# Substitutions in a minibinder against a Moraxella Sel1 repeat protein

The target was a Sel1 repeat family protein from Moraxella.

Target sequence: MKKPIALFLIATLFGLVGCGDDKKSEEMEFREAEKLLFVDNNCTKAIPAIEKMAHQNKNSGLTLQGLMYERGLCQEIDIEKAIQSYEKATNDNYAPAMNALAGLYLSQNYKNLSGDYAVDKAIELLKKSIDKNQNSHAMLLMGKIYYDDTYQHKDIEKAKFWLNKAHENGDSNAKVLLDRISS

Starting binder: MDEELLEILREEPEFLRIFFGDEVVSNETFERFLDKYSEEELKSYTRNELLLALARFIVIEKAKKEEE

Modelled complex:
């Protein structure tokens, strides 16, 4: 019988362990950046760490850079730069950035800059995020879009649909809004 | 509790779930955050100070879970 045990050798040769190490190294780099920004409150070290990640097009770094510009953390508020940072990560279908950019399009700061909310852009991003991960939070935001007249999209049936899905996926805040619709 | 503070305390944990995920920014985590601070103390904070205080608490809680 000449059927080799090549399947075992092939799995070893593909270096399946190596793929995990690269992802783990980026995750550790991100955790150091978030520690510098949030725990140490050290802008001198946080800025270059986050900008290095963002320059390398690492999605988690681009998302932290967007957060710094959107909320004015270690940087002055710059909504246009926040959008640019988030957009790079959304082009790679990074769900946290899609949720963040959608939230930004629904924010007062964006309305002040552009004259109106970008509701249809937010809906598009949230639907993509629901297809990837972070689905319960994106579903909550969809529900909020239809919940009242804030975004000129009020539709109670759509709000119930998305808030029920968010609740079914573990978002307890959705229950609060559902109860308000019923009262 | 102050209505403005309540609105901020609803919105900021939701915003942070974007970055840290629902597992870390749970209702239980938020309840423990509220146990650490008095209402008077939280009312003295700006919106960004509240965001940073909550984010700091979350990152520390994440680190504790990783030790277990």
């Amino acid at each position: 019988m000449k059927k080799p045990i090549a399947l075992f050798l092939i799995a070893t040769l593909f270096g399946l362990v190596g793929c995990g190490d690269d992802k783990k190294s980026e995750e550790m780099e991100f955790r150091e950046a978030e520690k510098l920004l949030f725990v140490d409150n050290n802008c001198t070290k946080a800025i270059p760490a986050i900008e290095k990640m963002a320059h390398q097009n690492k999605n988690s770094g681009l998302t932290l850079q967007g957060l710094m510009y959107e909320r004015g953390l270690c940087q002055e508020i710059d909504i246009e730069k926040a959008i640019q940072s988030y957009e790079k990560a959304t082009n790679d279908n990074y769900a946290p950035a899609m949720n963040a950019l959608a939230g930004l399009y629904l924010s007062q700061n964006y309305k002040n800059l552009s004259g109106d909310y970008a509701v249809d852009k937010a809906i598009e991003l949230l639907k993509k995020s629901i297809d990837k991960n972070q689905n319960s939070h994106a579903m909550l935001l969809m529900g909020k879009i239809y919940y009242d007249d804030t975004y000129q999209h009020k539709d109670i049936e759509k709000a119930k649909f998305w808030l029920n899905k968010a609740h079914e996926n573990g978002d307890s805040n959705a229950k609060v809004l559902l109860d308000r619709i019923s009262s | 509790m102050d209505e403005e503070l309540l609105e901020i305390l609803r919105e900021e944990p939701e915003f942070l779930r974007i970055f840290f995920g629902d597992e870390v920014v749970s209702n239980e985590t938020f309840e423990r955050f509220l146990d650490k601070y008095s209402e008077e103390e939280l009312k003295s904070y700006t919106r960004n100070e509240l965001l940073l205080a909550l984010a700091r608490f979350i990152v520390i809680e994440k680190a504790k879970k990783e030790e277990e």

All complexes described here were modeled, so the binding outcomes are predictions rather than measurements.

## Step 1: Arg10 to Lys, Glu14 to Asp and Lys62 to Arg

Binder Arg10, in helix 1, lay near the target's like-charged Arg180. Its neighbor Glu14 hydrogen-bonded to target His137 and Asn173, close to Asp171. In binder helix 4, Lys62 formed a salt bridge with target Glu34, beside Arg31.

Predicted binding was unchanged, and the starting design remained the incumbent. Asp14 kept the hydrogen bonds and avoided Asp171, while Arg62 kept the bridge and leaned against Arg31. Binder Arg56 lost touch with target Phe38. All charges were conserved, though small effects could have canceled.

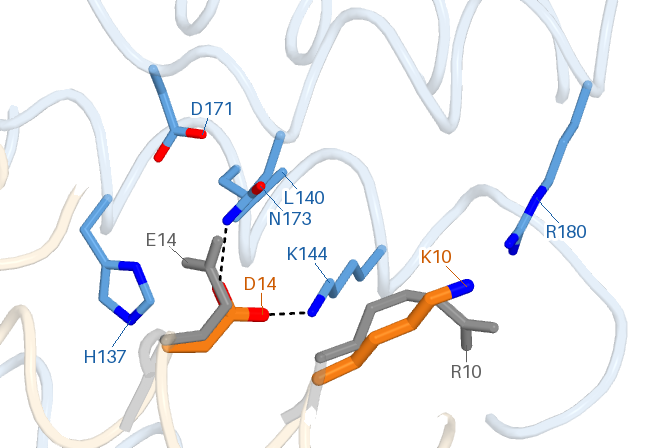
Binder Glu14 to Asp and Arg10 to Lys near target His137, Asn173 and Arg180, with old side chains gray, new ones orange and target residues blue. In every panel, a dashed line is a polar contact in that particular model; some don't hold up in repeat predictions, and the text doesn't count them.

## Step 2: Arg47 to Tyr

Binder Arg47, in helix 4, sat near another positive charge, target Arg71. The variant came out behind in the prediction. It could not be placed reliably on the target, leaving the cause unclear, but removing an apparent repulsion had not helped.

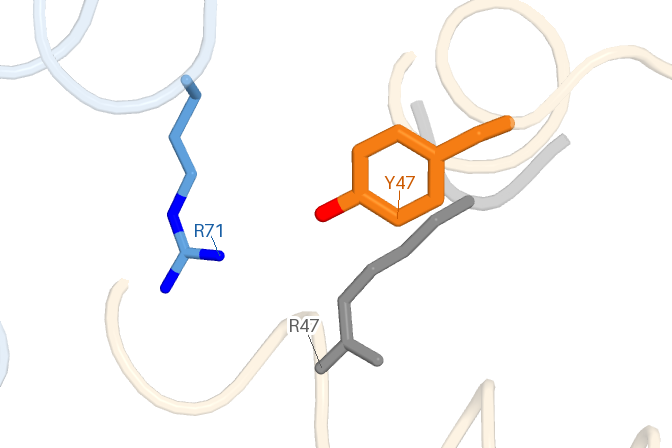
Binder Arg47 to Tyr beside target Arg71.

## Step 3: Phe15 to Ser

Binder Phe15, in helix 1, rested against target Leu67 and Arg71. Serine reduced predicted binding, and the model settled on no trustworthy arrangement. A small hydroxyl side chain probably could not replace the ring's nonpolar surface.

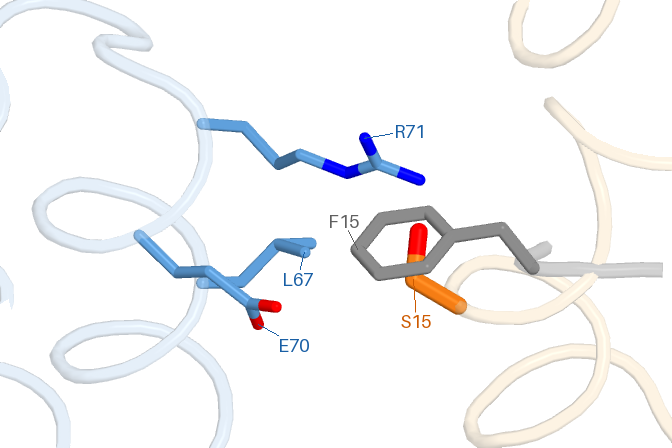
Binder Phe15 to Ser with target Leu67, Glu70 and Arg71.

## Step 4: Val59 to His

Binder Val59, in helix 4, touched target Glu34, Phe38 and Val39. Predicted binding stayed about level, so valine was retained. The binder shifted, with His59 meeting target Lys35 and Val39, and binder Glu14 gaining a salt bridge to target Lys144. The site apparently accommodated a larger residue by trading contacts.

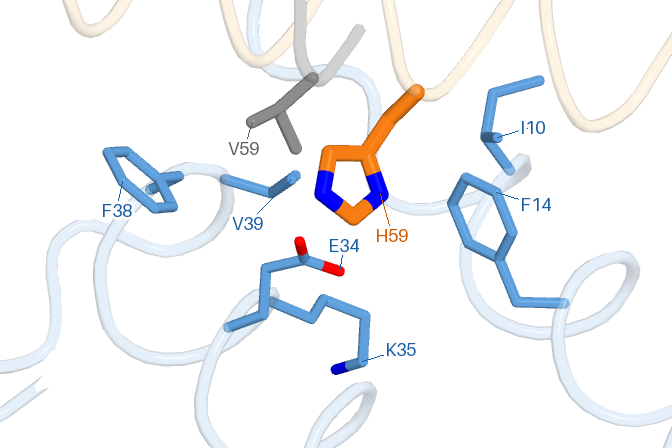
Binder Val59 to His among target Glu34, Lys35, Phe38 and Val39.

## Step 5: Ala55 to Leu

Binder Ala55, in helix 4, lay against target Phe38. Leucine fell behind in the prediction, with no dependable placement of the binder. Alanine probably already filled the space beside the ring.

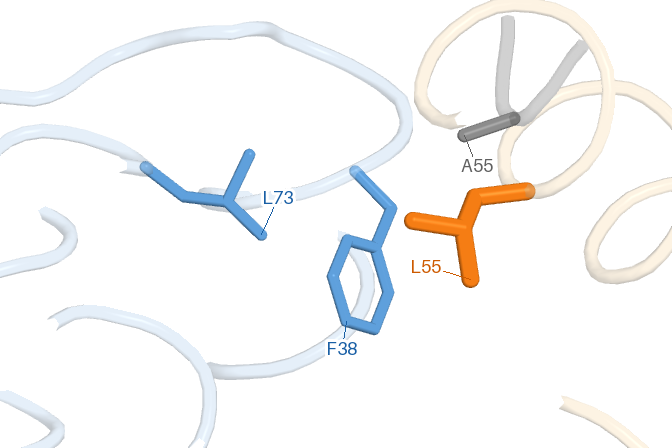
Binder Ala55 to Leu near target Phe38 and Leu73.

## Step 6: Lys62 to Arg

Binder Lys62, bridged to target Glu34 near Arg31, was now substituted alone. Predicted binding improved, and this became the incumbent.

Arg62 preserved the bridge and added contact with Arg31, although binder Arg56 lost its hydrogen bond to the target's Phe38 backbone. Flat guanidinium groups can lie together despite their charges, especially near a carboxylate, which may explain the gain. The accompanying substitutions in step 1 may have masked it.

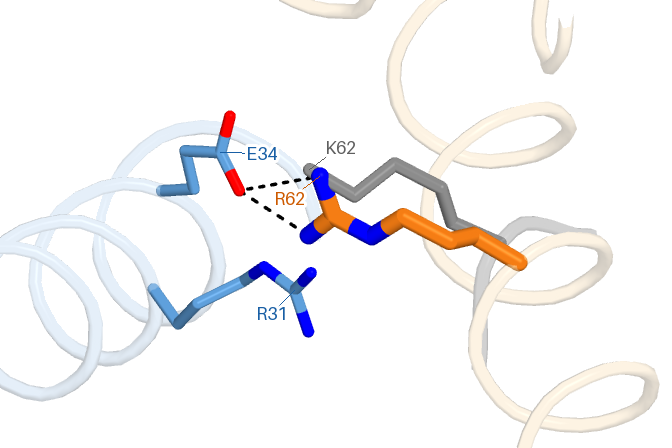
Binder Lys62 to Arg with target Arg31 and Glu34.

## Step 7: Asn48 to Gln

Binder Asn48, in helix 4, hydrogen-bonded to both the backbone and side chain of target Arg71. With glutamine, predicted binding was reduced. Gln48 only grazed target Arg71, Gly72 and Leu73, suggesting that the extra methylene carried the amide out of position.

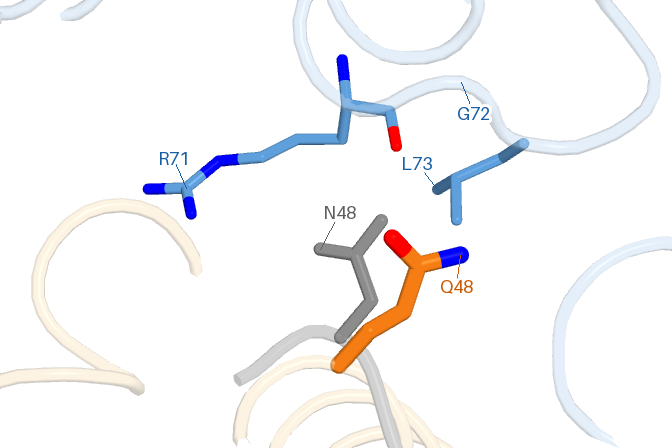
Binder Asn48 to Gln beside target Arg71, Gly72 and Leu73.

## Step 8: Arg10 to Lys

In the incumbent, binder Arg10 touched target Asn173 and lay near Arg180. Lysine made no clear difference to the prediction and was not kept. It lost the Asn173 contact, which apparently mattered little, and remained near Arg180.

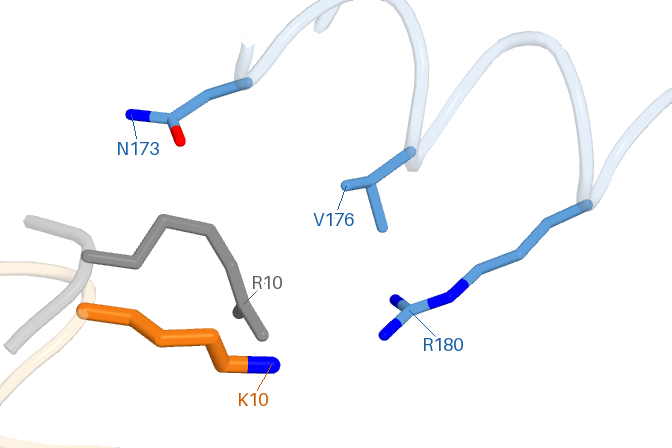
Binder Arg10 to Lys near target Asn173, Val176 and Arg180.

## Step 9: Arg17 to Tyr

Binder Arg17, in helix 1, just brushed target Asp171. The tyrosine variant came out behind in the prediction.

Tyr17 nestled among target Ala95, Pro96, Asn99, Asn135 and His137 and hydrogen-bonded to Asn133. However, the binder moved, and its Glu14 lost contact with target Leu140 and its hydrogen bond to His137. Seating the ring may have cost more than it returned.

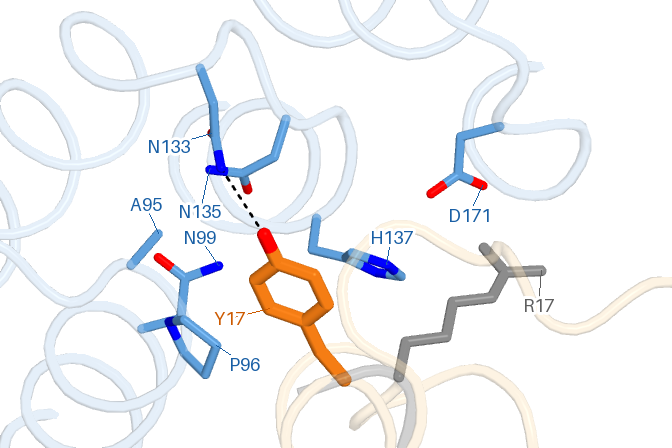
Binder Arg17 to Tyr with target Pro96, Asn99, Asn133, His137 and Asp171.

## Step 10: Asn48 to Tyr

Binder Asn48, hydrogen-bonded to target Arg71, was replaced by an aromatic residue. Predicted binding was greatly reduced. Tyr48 touched target Leu73 but, like glutamine, lost the hydrogen bonds. Both results pointed to a need for asparagine's short polar reach.

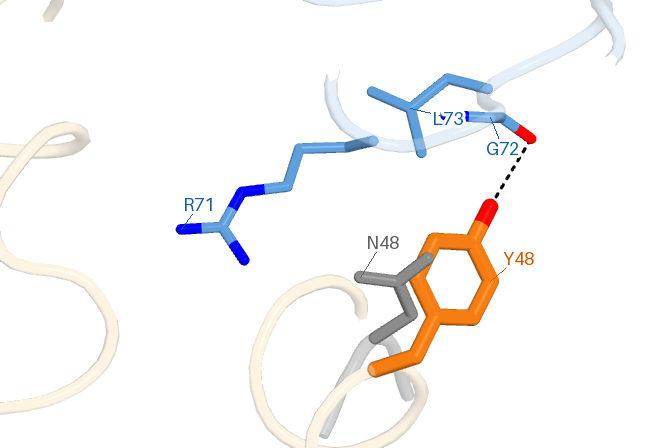
Binder Asn48 to Tyr beside target Arg71, Gly72 and Leu73.

## Step 11: Glu12 to Asn

Binder Glu12, in helix 1, formed a salt bridge with target Arg71. Asparagine put the design far behind in the prediction. Asn12 still hydrogen-bonded to Arg71, so the missing charge, perhaps with the shorter reach, was the likely cause.

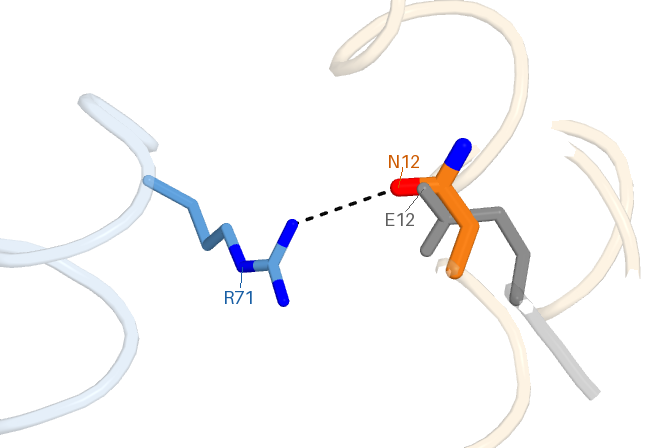
Binder Glu12 to Asn facing target Arg71.

## Step 12: Thr29 to Val

Binder Thr29, in helix 2, had no consistent contact with the target. Valine came out ahead in the prediction and joined Arg62 in the incumbent. It made no lasting contact either, so the interface offered no explanation; exchanging a hydroxyl for a methyl may have suited the binder's own fold.

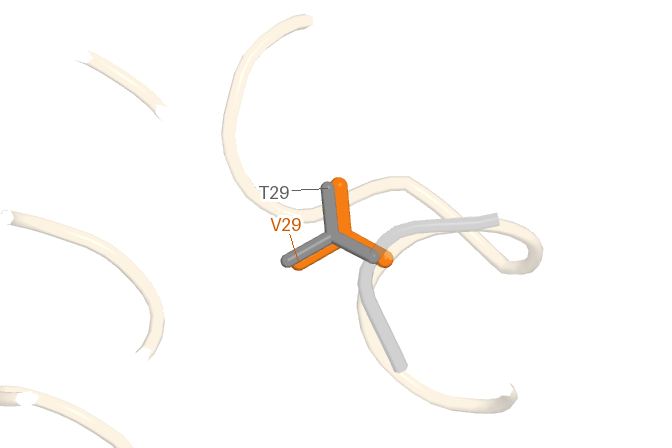
Binder Thr29 to Val, with no target residue near enough to show.

## Step 13: Glu14 to Gln, Phe20 to Ile and Asp22 to Thr

Binder Glu14 now formed a salt bridge with target Lys144, hydrogen-bonded to His137 and Asn173, and touched Leu140. Binder Phe20, in helix 1, met target Glu34 and Phe38, while Asp22, in the following loop, hydrogen-bonded to target Ser136.

Predicted binding dropped sharply. The binder shifted: Gln14 touched only His137, Ile20 met target Phe30 and Phe38, and Thr22 had no stable partner. Losing Glu14's polar network was a plausible cause, but no substitution was isolated.

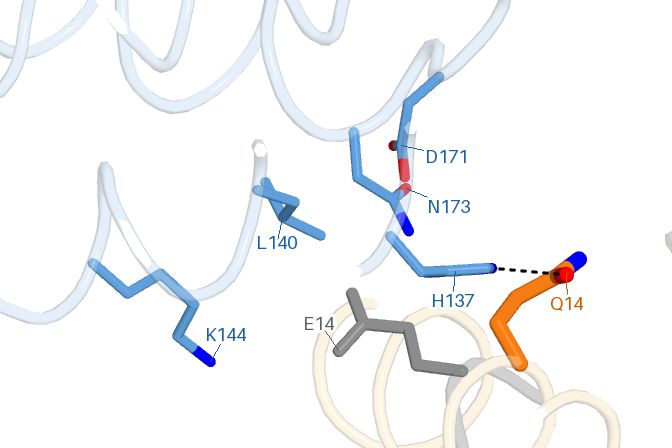
Binder Glu14 to Gln with target His137, Leu140, Lys144, Asp171 and Asn173.

## Step 14: Phe19 to Met, Leu52 to Val and Glu66 to Tyr

Binder Phe19, in helix 1, covered target Thr63 and Leu67. In binder helix 4, Leu52 touched target Phe38, and Glu66 formed a salt bridge with target Arg31.

This combination came out far behind in the prediction. In a shifted complex, Met19 met target Thr63 and Leu64, while Val52 and Tyr66 scarcely reached the target. Poorer packing and the lost bridge could each have contributed.

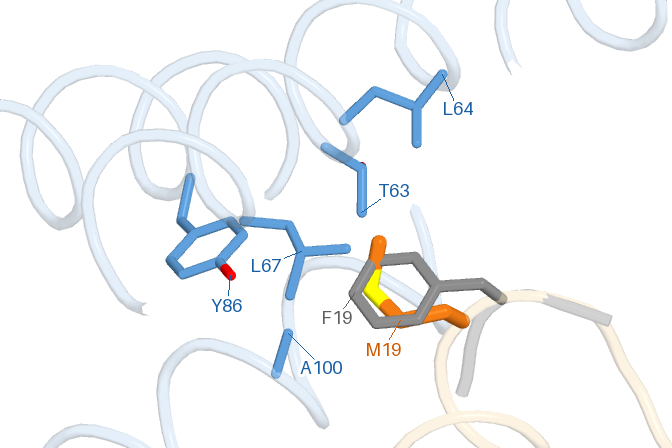
Binder Phe19 to Met with target Thr63, Leu64, Leu67, Tyr86 and Ala100.

## Step 15: Ile18 to Asn, Asp22 to Pro and Arg56 to Lys

Binder Ile18, in helix 1, contacted target Pro96, Asn99, Ala100 and His137. Binder Asp22 hydrogen-bonded to target Ser136, and Arg56, in helix 4, lay against target Phe38 and Val39.

Predicted binding improved, and all three substitutions entered the incumbent. Asn18 stayed against Asn99 and Ala100 and hydrogen-bonded to His137. Pro22 met target Asp171, and Lys56 retained Val39. Binder Phe19 also reached target Tyr86. An amide may have suited this partly polar patch, and proline may have stiffened the loop, but their contributions could not be separated from that of Lys56.

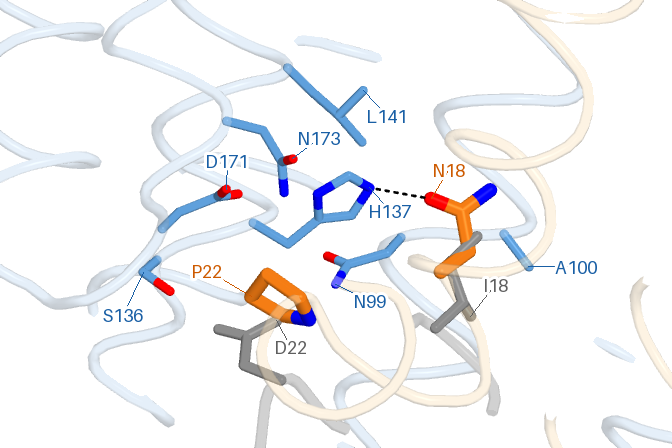
Binder Ile18 to Asn and Asp22 to Pro near target Asn99, Ala100, Ser136, His137 and Asp171.

## The resulting design

The best design carried Asn18, Pro22, Val29, Lys56 and Arg62. It came out far ahead of the start in the prediction, with a confidently modeled interface.

Its sequence: MDEELLEILREEPEFLRNFFGPEVVSNEVFERFLDKYSEEELKSYTRNELLLALAKFIVIERAKKEEE

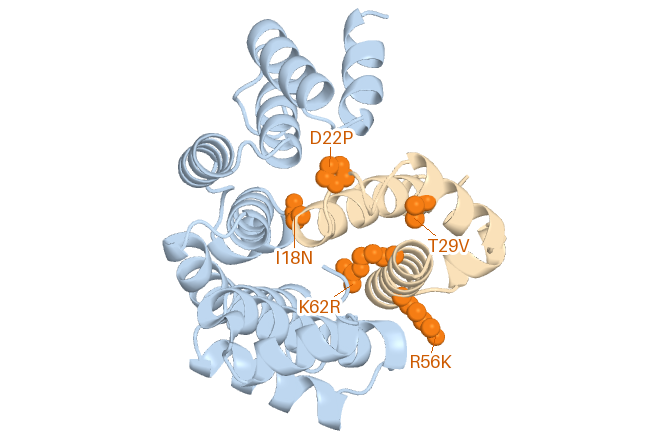
The whole final complex, with the target pale blue, the binder pale orange and side chains differing from the start as orange spheres.

## What this target wants

The predictions favored a precise polar fit around target Arg71, with negatively charged Glu12 and short Asn48 on the binder. They also favored binder Phe15 against target Leu67, small Ala55 against target Phe38, and Arg62 beside target Glu34 and Arg31. Val29 helped without touching the target.

Evidence for other binder positions came from combined substitutions. It supported an acid at 14 near target Lys144, Asn18 beside target His137, bulky hydrophobic residues at 19, 20 and 52, and Glu66 facing target Arg31. Binder positions 10 and 59 tolerated the alternatives tried.

The predictions argued against neutralizing binder Glu12, shrinking Phe15, enlarging Asn48 or Ala55, and placing tyrosine at 17 or 47. Neither adding contacts nor removing a nearby like charge guaranteed better predicted binding.